# A minibinder against an archaeal iron-molybdenum cofactor biosynthesis domain

The surface covered by this 94-residue minibinder was mostly loop, a patch of arginines, histidines and small residues that extended onto two helices. It belongs to an archaeal dinitrogenase iron-molybdenum cofactor biosynthesis domain-containing protein. All structures and binding outcomes here were computed, and none was measured at the bench.

Target sequence: MRIAVSYDEGEVSRHFGSSDRFKLYETDDKDVVDTRIIENPARGHDAVIDVLAPYSINAVISGSVCTAGARRMESMGITVYSGIKGDADGKVKELLEGKLLSDREKMSRSDISIM

Starting binder: SPNDRRLARASREAQKLLTPAERRELVRIVRQVGRIPFHEIMVKLHEFFDSAIGDAAERTGDKRGLAELERLFDQMFDVAEAIEEERERARRHN

This is the structural model for those sequences.
Amino acid sequence: MRIAVSYDEGEVSRHFGSSDRFKLYETDDKDVVDTRIIENPARGHDAVIDVLAPYSINAVISGSVCTAGARRMESMGITVYSGIKGDADGKVKELLEGKLLSDREKMSRSDISIM
Amino acid sequence: SPNDRRLARASREAQKLLTPAERRELVRIVRQVGRIPFHEIMVKLHEFFDSAIGDAAERTGDKRGLAELERLFDQMFDVAEAIEEERERARRHN
């Protein structure tokens, strides 16, 4: 499967819609078999999604992803992991191990009420 | 507080690069800092920023203005996180 990470010098960048770079991970089962960094001149979620579309991405890892951007990517069959910080390679490993939680899971109002 | 002043300053500078409608929305969001849950304010700021930077890129080829807007929003995100950290520290004492 192919994973795109909004990328800043080893780390997940803060904003999907203004990330200068994406790091693409080609994976086979739980192994990363190849990586590539691409430049992103686009701004705003729609334009950035259009930049990523030719790469046939299955999942995106990023800091903030707006609701409309996340919904559009999900409608394209792309799983969105938002609210993510830290080492990009490490977060991809967490995803492959089934340990990465998305913004949707963290932002549930019932979760906030229980806390 | 120092962080409240930093937030207000960054907001005022960002407003100079925004349309009147965008300025009103940013002011509305900033006034909610400290009054609604942290994750909600961060969502509102991010969604606003994504729209504003996309629209600004369509209006202008001025890369200097876009970079300044990105920098000012990064400052606002950093200050909002600092405000939340101050609150977390206050909650940790028994």

The starting binder lay against the patch with its third and fourth helices. From helix 3, H46 and E47 met the target's S64 to T67 stretch, F49 rested on target H15 and S18, and D50 hydrogen bonded to target H45. Binder I53 and H39 touched target R43 and M107, respectively. From helix 4, E70 paired with target R43, F77 lay against target H15, and D74 and D78 both engaged target R14.

Each candidate was built from, and compared with, the working design, meaning the best sequence up to that point.

## D50L/E81Y

Once D50L/E81Y was made, the predicted interaction with the target was severely undermined. Binder D50 had nestled among target G44, H45 and C66, hydrogen bonding to both the backbone and side chain of H45, while E81 on helix 4 only grazed target R14. Leucine cannot make those bonds, which is a plausible cause, but the mutations came together and the candidate could not be placed reliably.

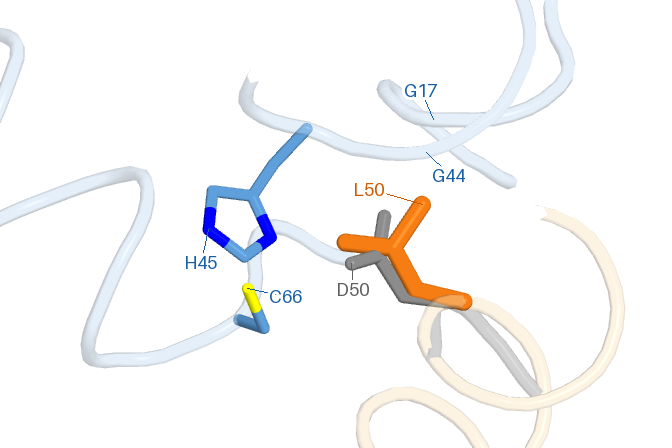
D50L overlaid on the earlier pose, with the old side chain in gray, the new one in orange, and target G17, G44, H45 and C66 in blue. The close-ups each come from a single predicted structure, whose polar contacts are dashed; a bond that most other predictions lack is treated as absent in the text.

## D50A/G54T

The D50A/G54T variant lost a great deal of predicted affinity. Alanine removed the carboxylate that held target H45, and one turn along helix 3, threonine added bulk where glycine had just brushed target R43 and G44. With no trustworthy pose, either could have contributed.

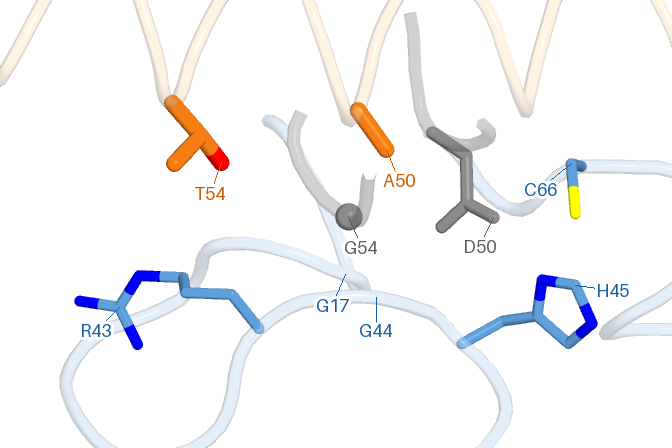
D50A/G54T beside target G17, R43, G44, H45 and C66.

## F49L

The sequence containing F49L was predicted to bind far more loosely. The binder's phenylalanine had lain against target H15 and S18, and the leucine version found no dependable pose. Hydrophobic character alone was apparently not enough to replace the flat ring in this setting.

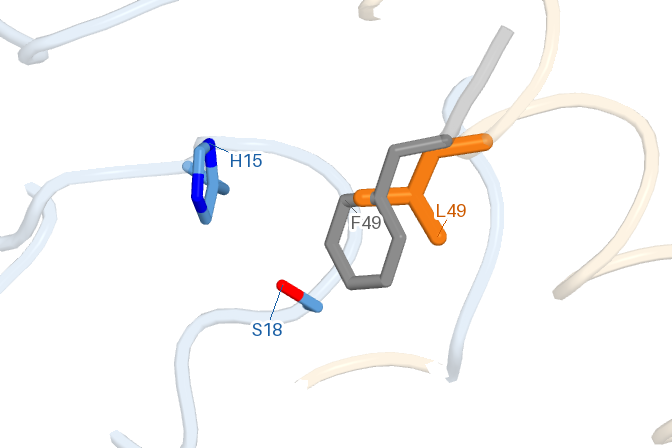
F49L with target H15 and S18.

## F49E/D50E

The F49E/D50E variant's modelled engagement with the target faded, and its placement became uncertain. The ring against target H15 and S18 was gone, and the acid facing target H45 was one carbon longer. The loss was milder than with F49L or the pairs that removed the charge at binder position 50, a difference the contacts did not explain.

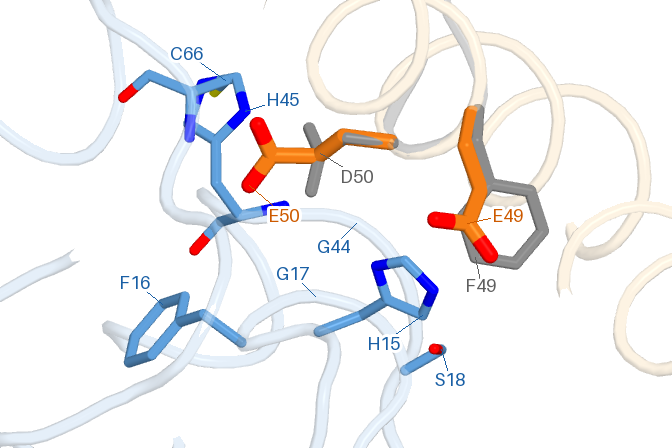
F49E/D50E superimposed on the earlier pose, near target H15, S18, G44, H45 and C66.

## E47I

With E47I in place, the computed interaction was badly weakened. Binder E47 had leaned on target C66 and hydrogen bonded to the backbone and hydroxyl of target T67. No reliable complex emerged, but an isoleucine side chain cannot accept hydrogen bonds, so T67 probably lost a partner that mattered.

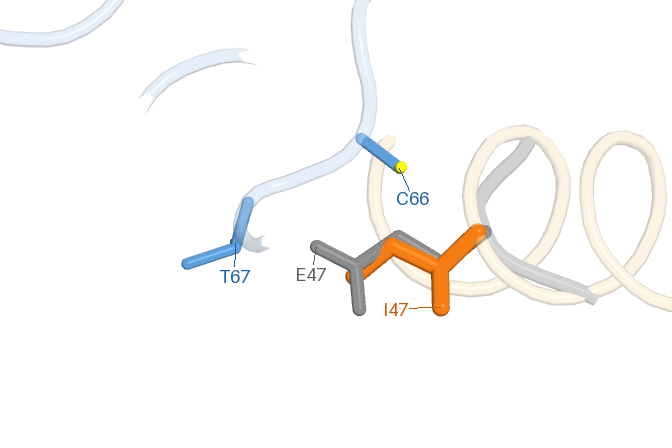
E47I laid onto the earlier pose, next to target C66 and T67.

## E47I/G54H

The E47I/G54H variant suffered a large drop in predicted affinity and had no well-defined pose. It again removed the acid facing target T67, while adding a ring near target R43 and G44. Since E47I alone was so damaging, this said little about the histidine.

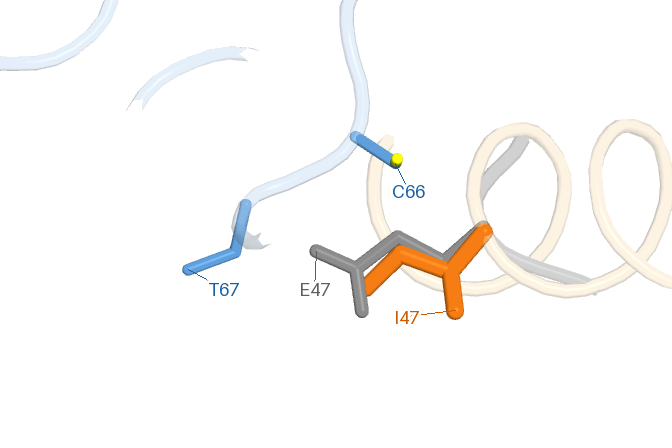
The E47I mutation of this pair, overlaid on the earlier pose with target C66 and T67.

## D78E

The sequence containing D78E bound more loosely in the prediction. Binder D78, on helix 4, had formed a salt bridge with target R14. Glutamate keeps the charge but is longer and more flexible, so the position of the carboxylate seemed to matter, although the pose was too uncertain to confirm this.

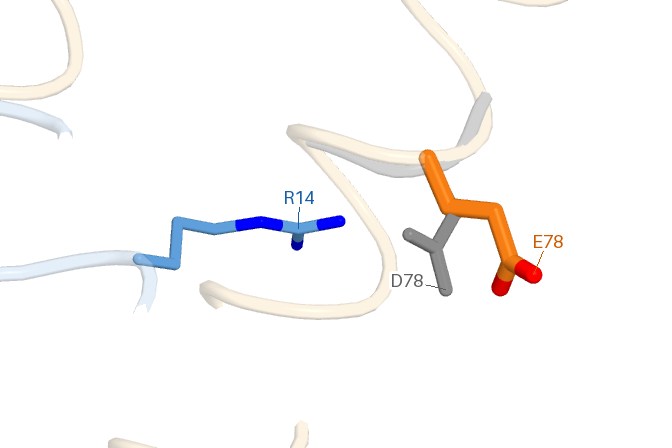
D78E superimposed on the earlier pose beside target R14.

## E70D/D78T

The E70D/D78T variant's predicted engagement fell away sharply, leaving no credible pose. The binder acid paired with target R43 was shortened, and the one paired with target R14 became neutral. Helix 4 may have lost its hold on both arginines, though the two effects could not be separated.

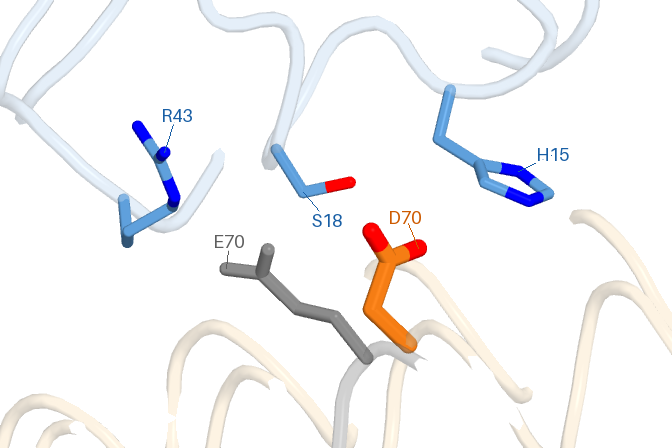
The E70D mutation of this pair, with target H15, S18 and R43.

## G54T

Once G54T was made alone, the modelled interaction was undermined, though less than with D50A/G54T. Binder G54 had passed close to target R43 and G44, where a branched side chain may not fit, but no firm pose was available to show a clash. The starting sequence remained the working design.

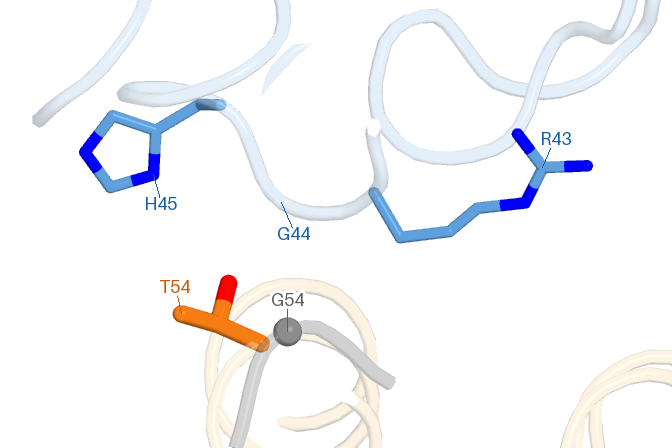
G54T facing target R43, G44 and H45.

## E47D

The E47D variant gained substantially in predicted affinity and became the working design. Aspartate kept the hydrogen bonds to the backbone and side chain of target T67, and now nestled against T67 as well as C66. On helix 4, binder D74 gave up a backbone hydrogen bond to target R14, settled against that residue and gained a hydrogen bond to target H15.

Set beside E47I, this suggested that the site favored a carboxylate on a short stalk, which has less flexibility to lose and may let the helix sit closer.

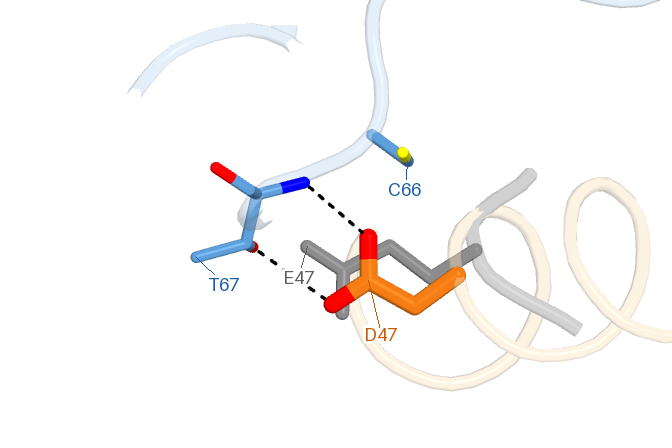
E47D against target C66 and T67.

## A67R

The sequence containing A67R was predicted to bind more tightly, and the mutation was carried forward with E47D. Binder A67, on helix 4, had made no consistent contact, whereas arginine reached target D20 and formed a salt bridge. It also came near the positive charge of target R43, but the new pairing apparently outweighed that repulsion.

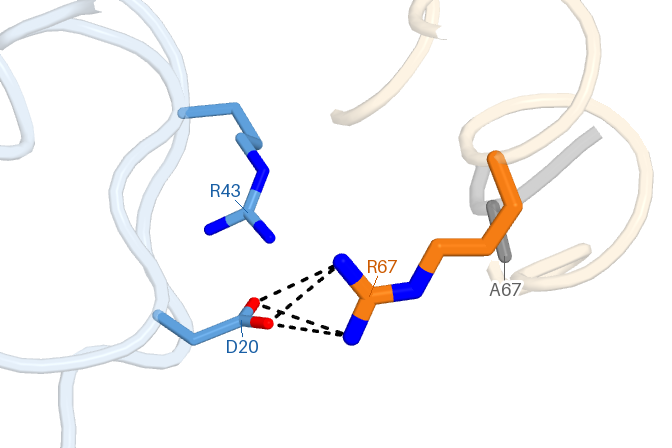
A67R with target D20 and R43.

## F73R

The F73R variant's computed engagement faded markedly, and the candidate was set aside. Binder F73, on helix 4, had no lasting contact with the target, while arginine lay on target H15 and hydrogen bonded to S18. However, binder F49 lost its packing on both residues, and binder E70 came away from S18. The arginine seemed to displace more than it supplied.

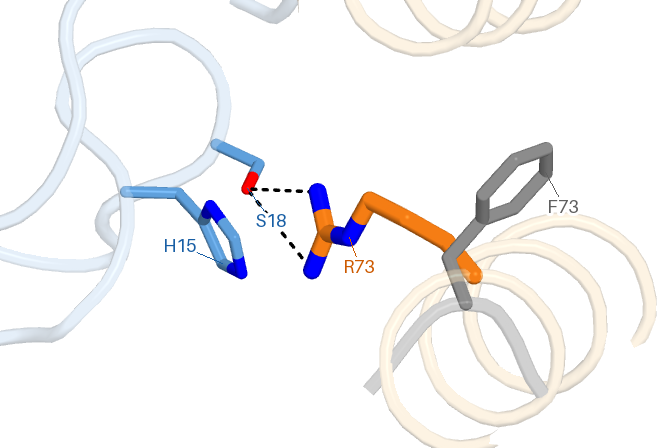
F73R beside target H15 and S18.

## G54H/A57Y

Once G54H/A57Y was introduced on helix 3, the predicted interaction was greatly weakened. Histidine hydrogen bonded to the backbone of target R43 and rested on G44, both of which glycine had only skimmed, and tyrosine touched R43 as alanine had. These contacts did not account for the loss, though crowding against the target loop was one possibility.

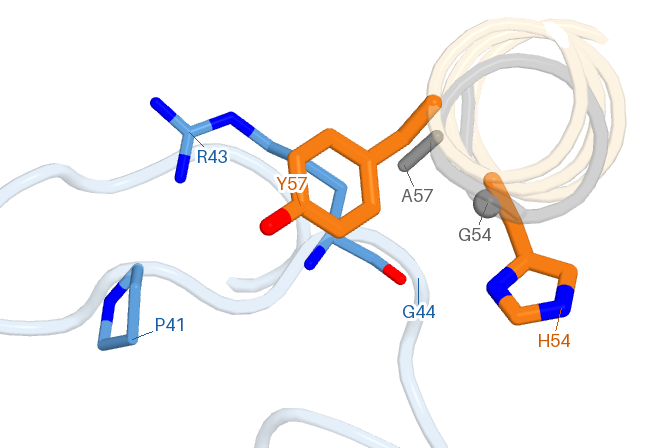
G54H/A57Y near target P41, R43 and G44.

## H46T/F73R

The H46T/F73R variant gained predicted affinity, and both mutations joined the working design. Binder H46 had by this stage been touching only target S64, whereas the smaller threonine fitted along S64, V65 and C66. Binder R73 lay on target H15 and hydrogen bonded to both H15 and S18. As with F73R alone, binder F49 left those two residues and binder E70 left S18.

H46T was the only difference from the F73R candidate, so it turned a large loss into a gain. Perhaps removing the histidine ring gave the arginine room to bond with target H15. H46T was never tried alone, so its value without R73 remained unknown.

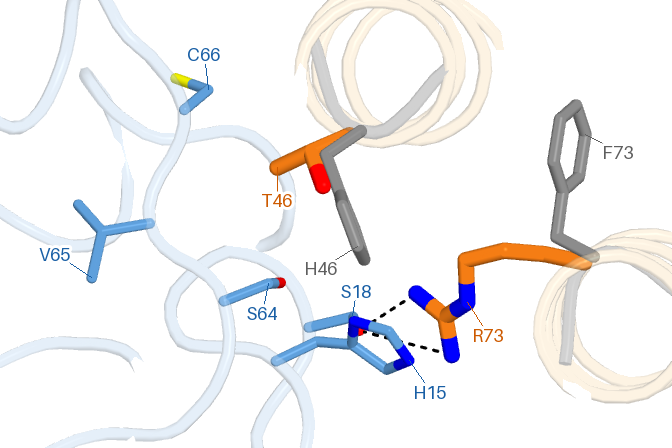
H46T/F73R with target H15, S18, S64, V65 and C66.

## D74S

The sequence containing D74S was computed to bind more loosely. Binder D74 had rested against target R14 and hydrogen bonded to H15, and serine scarcely reached either. It was probably too short, and it also lacked a negative charge to complement the target arginine.

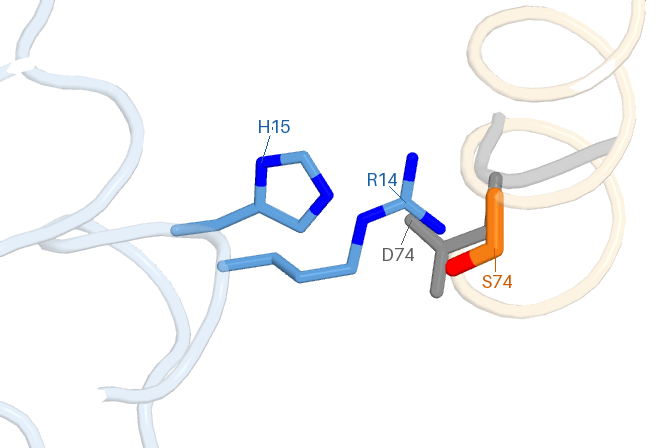
D74S next to target R14 and H15.

## G54D

The G54D variant's predicted engagement dropped steeply. The new aspartate made only glancing contact with target R43, G44 and H45, while binder D50 lost its packing on G44 and H45 and its bond to the H45 backbone. Binder H39 gained contact with target M107, and binder E81 formed salt bridges with target R14 and K85, without making up the difference. As with G54T, a side chain here plausibly kept helix 3 from seating closely.

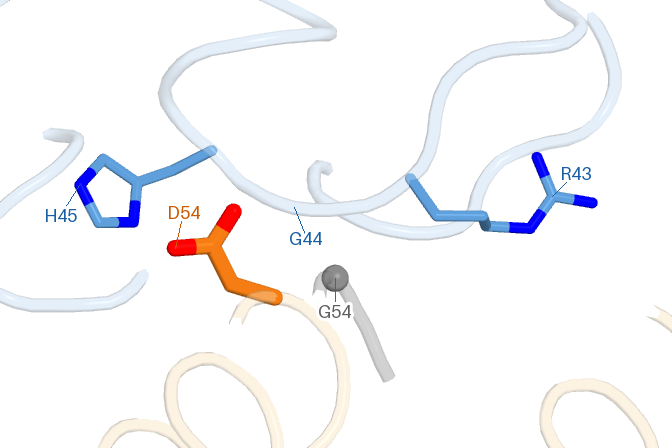
G54D opposite target R43, G44 and H45.

## A57L/R73E

With A57L/R73E made, the modelled interaction was severely undermined. Leucine touched target R43 just as alanine had, while glutamate stayed against target H15 without the arginine's hydrogen bonds to H15 and S18. Binder I53 and E70 gained contact with S18, but E70 also approached the like charge of target D20, and binder D74 slipped off target R14. The charge reversal looked the likelier cause, although it was not isolated.

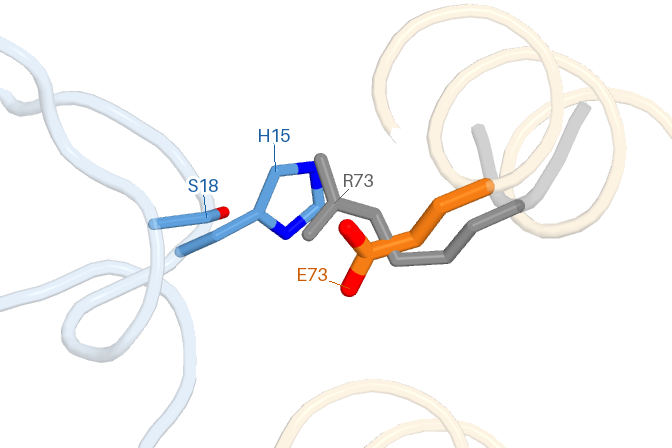
The R73E mutation of this pair, with target H15 and S18.

## T46L/G54L

The T46L/G54L variant lost much of its predicted affinity and could not be positioned with confidence. One leucine replaced the compact threonine lying along target S64 to C66, and the other replaced the glycine near target R43 and G44. Either could have propped helix 3 away from the surface.

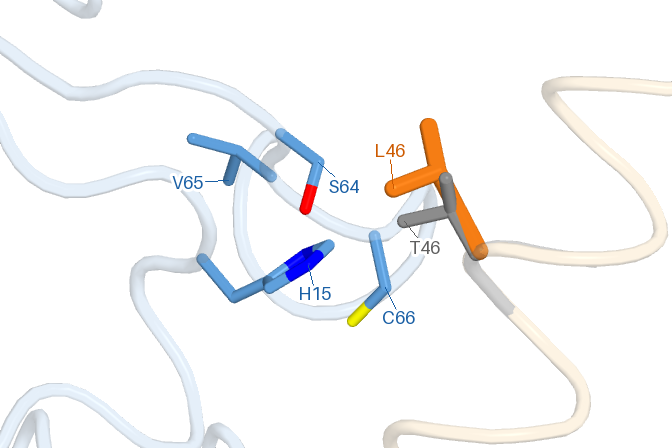
The T46L mutation of this pair, laid onto the earlier pose with target H15, S64, V65 and C66.

## R73Y

The sequence containing R73Y was predicted to bind more loosely and was not kept. Tyrosine preserved the packing and hydrogen bonding with target H15, but bonded to target S64 in place of S18. Binder E70 gained packing on target S18 and R43, and binder F77 on target S64, while binder D74 lost its packing on target R14. Linking H15 to S18, or carrying a positive charge, may have been what suited arginine better.

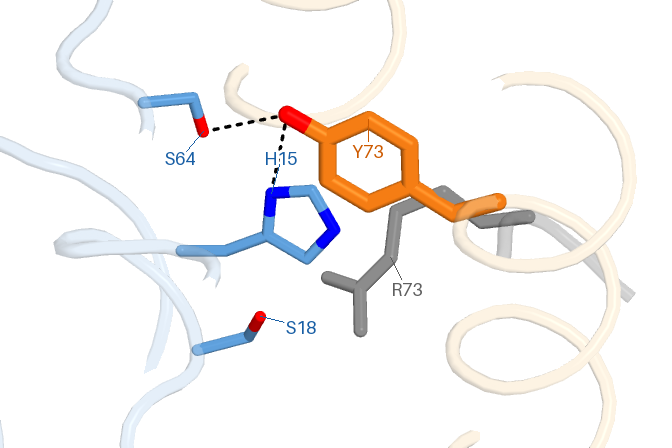
R73Y among target H15, S18 and S64.

## The H46T/D47/R67/R73 interface

The best design overall was the H46T/F73R candidate, which also carried E47D and A67R. It was predicted to bind far better than the starting sequence, and its interface was modelled with confidence.

Final binder: SPNDRRLARASREAQKLLTPAERRELVRIVRQVGRIPFHEIMVKLTDFFDSAIGDAAERTGDKRGLRELERLRDQMFDVAEAIEEERERARRHN

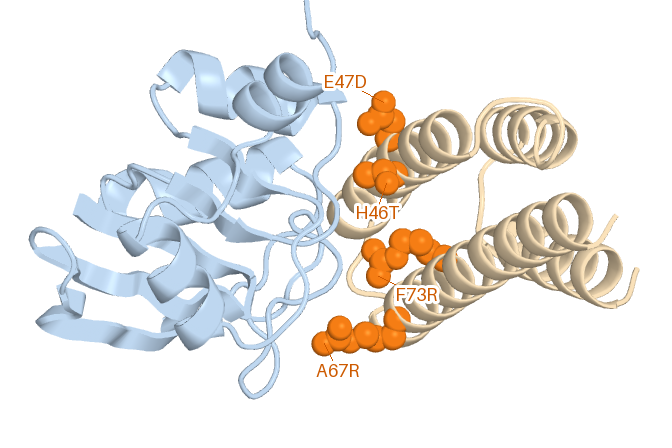
The whole final complex, with the target in pale blue, the binder in pale orange, and the side chains changed by H46T/E47D/A67R/F73R as orange spheres.

## What this target wants from a binder

On binder helix 3, the predictions favored short side chains that could approach the target backbone. Aspartate at 47 held target T67, and aspartate at 50 held target H45. Every candidate that replaced either acid with a hydrophobic residue did far worse, although position 50 was never changed alone. Position 54 did best as glycine, and I53 and A57 supplied nonpolar contact with target R43.

On binder helix 4, they favored complementary charges of suitable reach: arginine at 67 for target D20, glutamate at 70 for target R43, and aspartates at 74 and 78 around target R14. Target H15 was best surrounded by binder R73, D74 and F77. That arginine helped only with threonine at binder position 46, lying along target S64 to C66, and it took over the contacts previously made by binder F49.

The predictions argued against adding bulk at binder position 54, lengthening the acid at 78, trimming the one at 74, or giving up the ring at 49 while it still covered target H15 and S18. They favored choosing positions 46 and 73 together, and judging any new contact by what it cost its neighbours.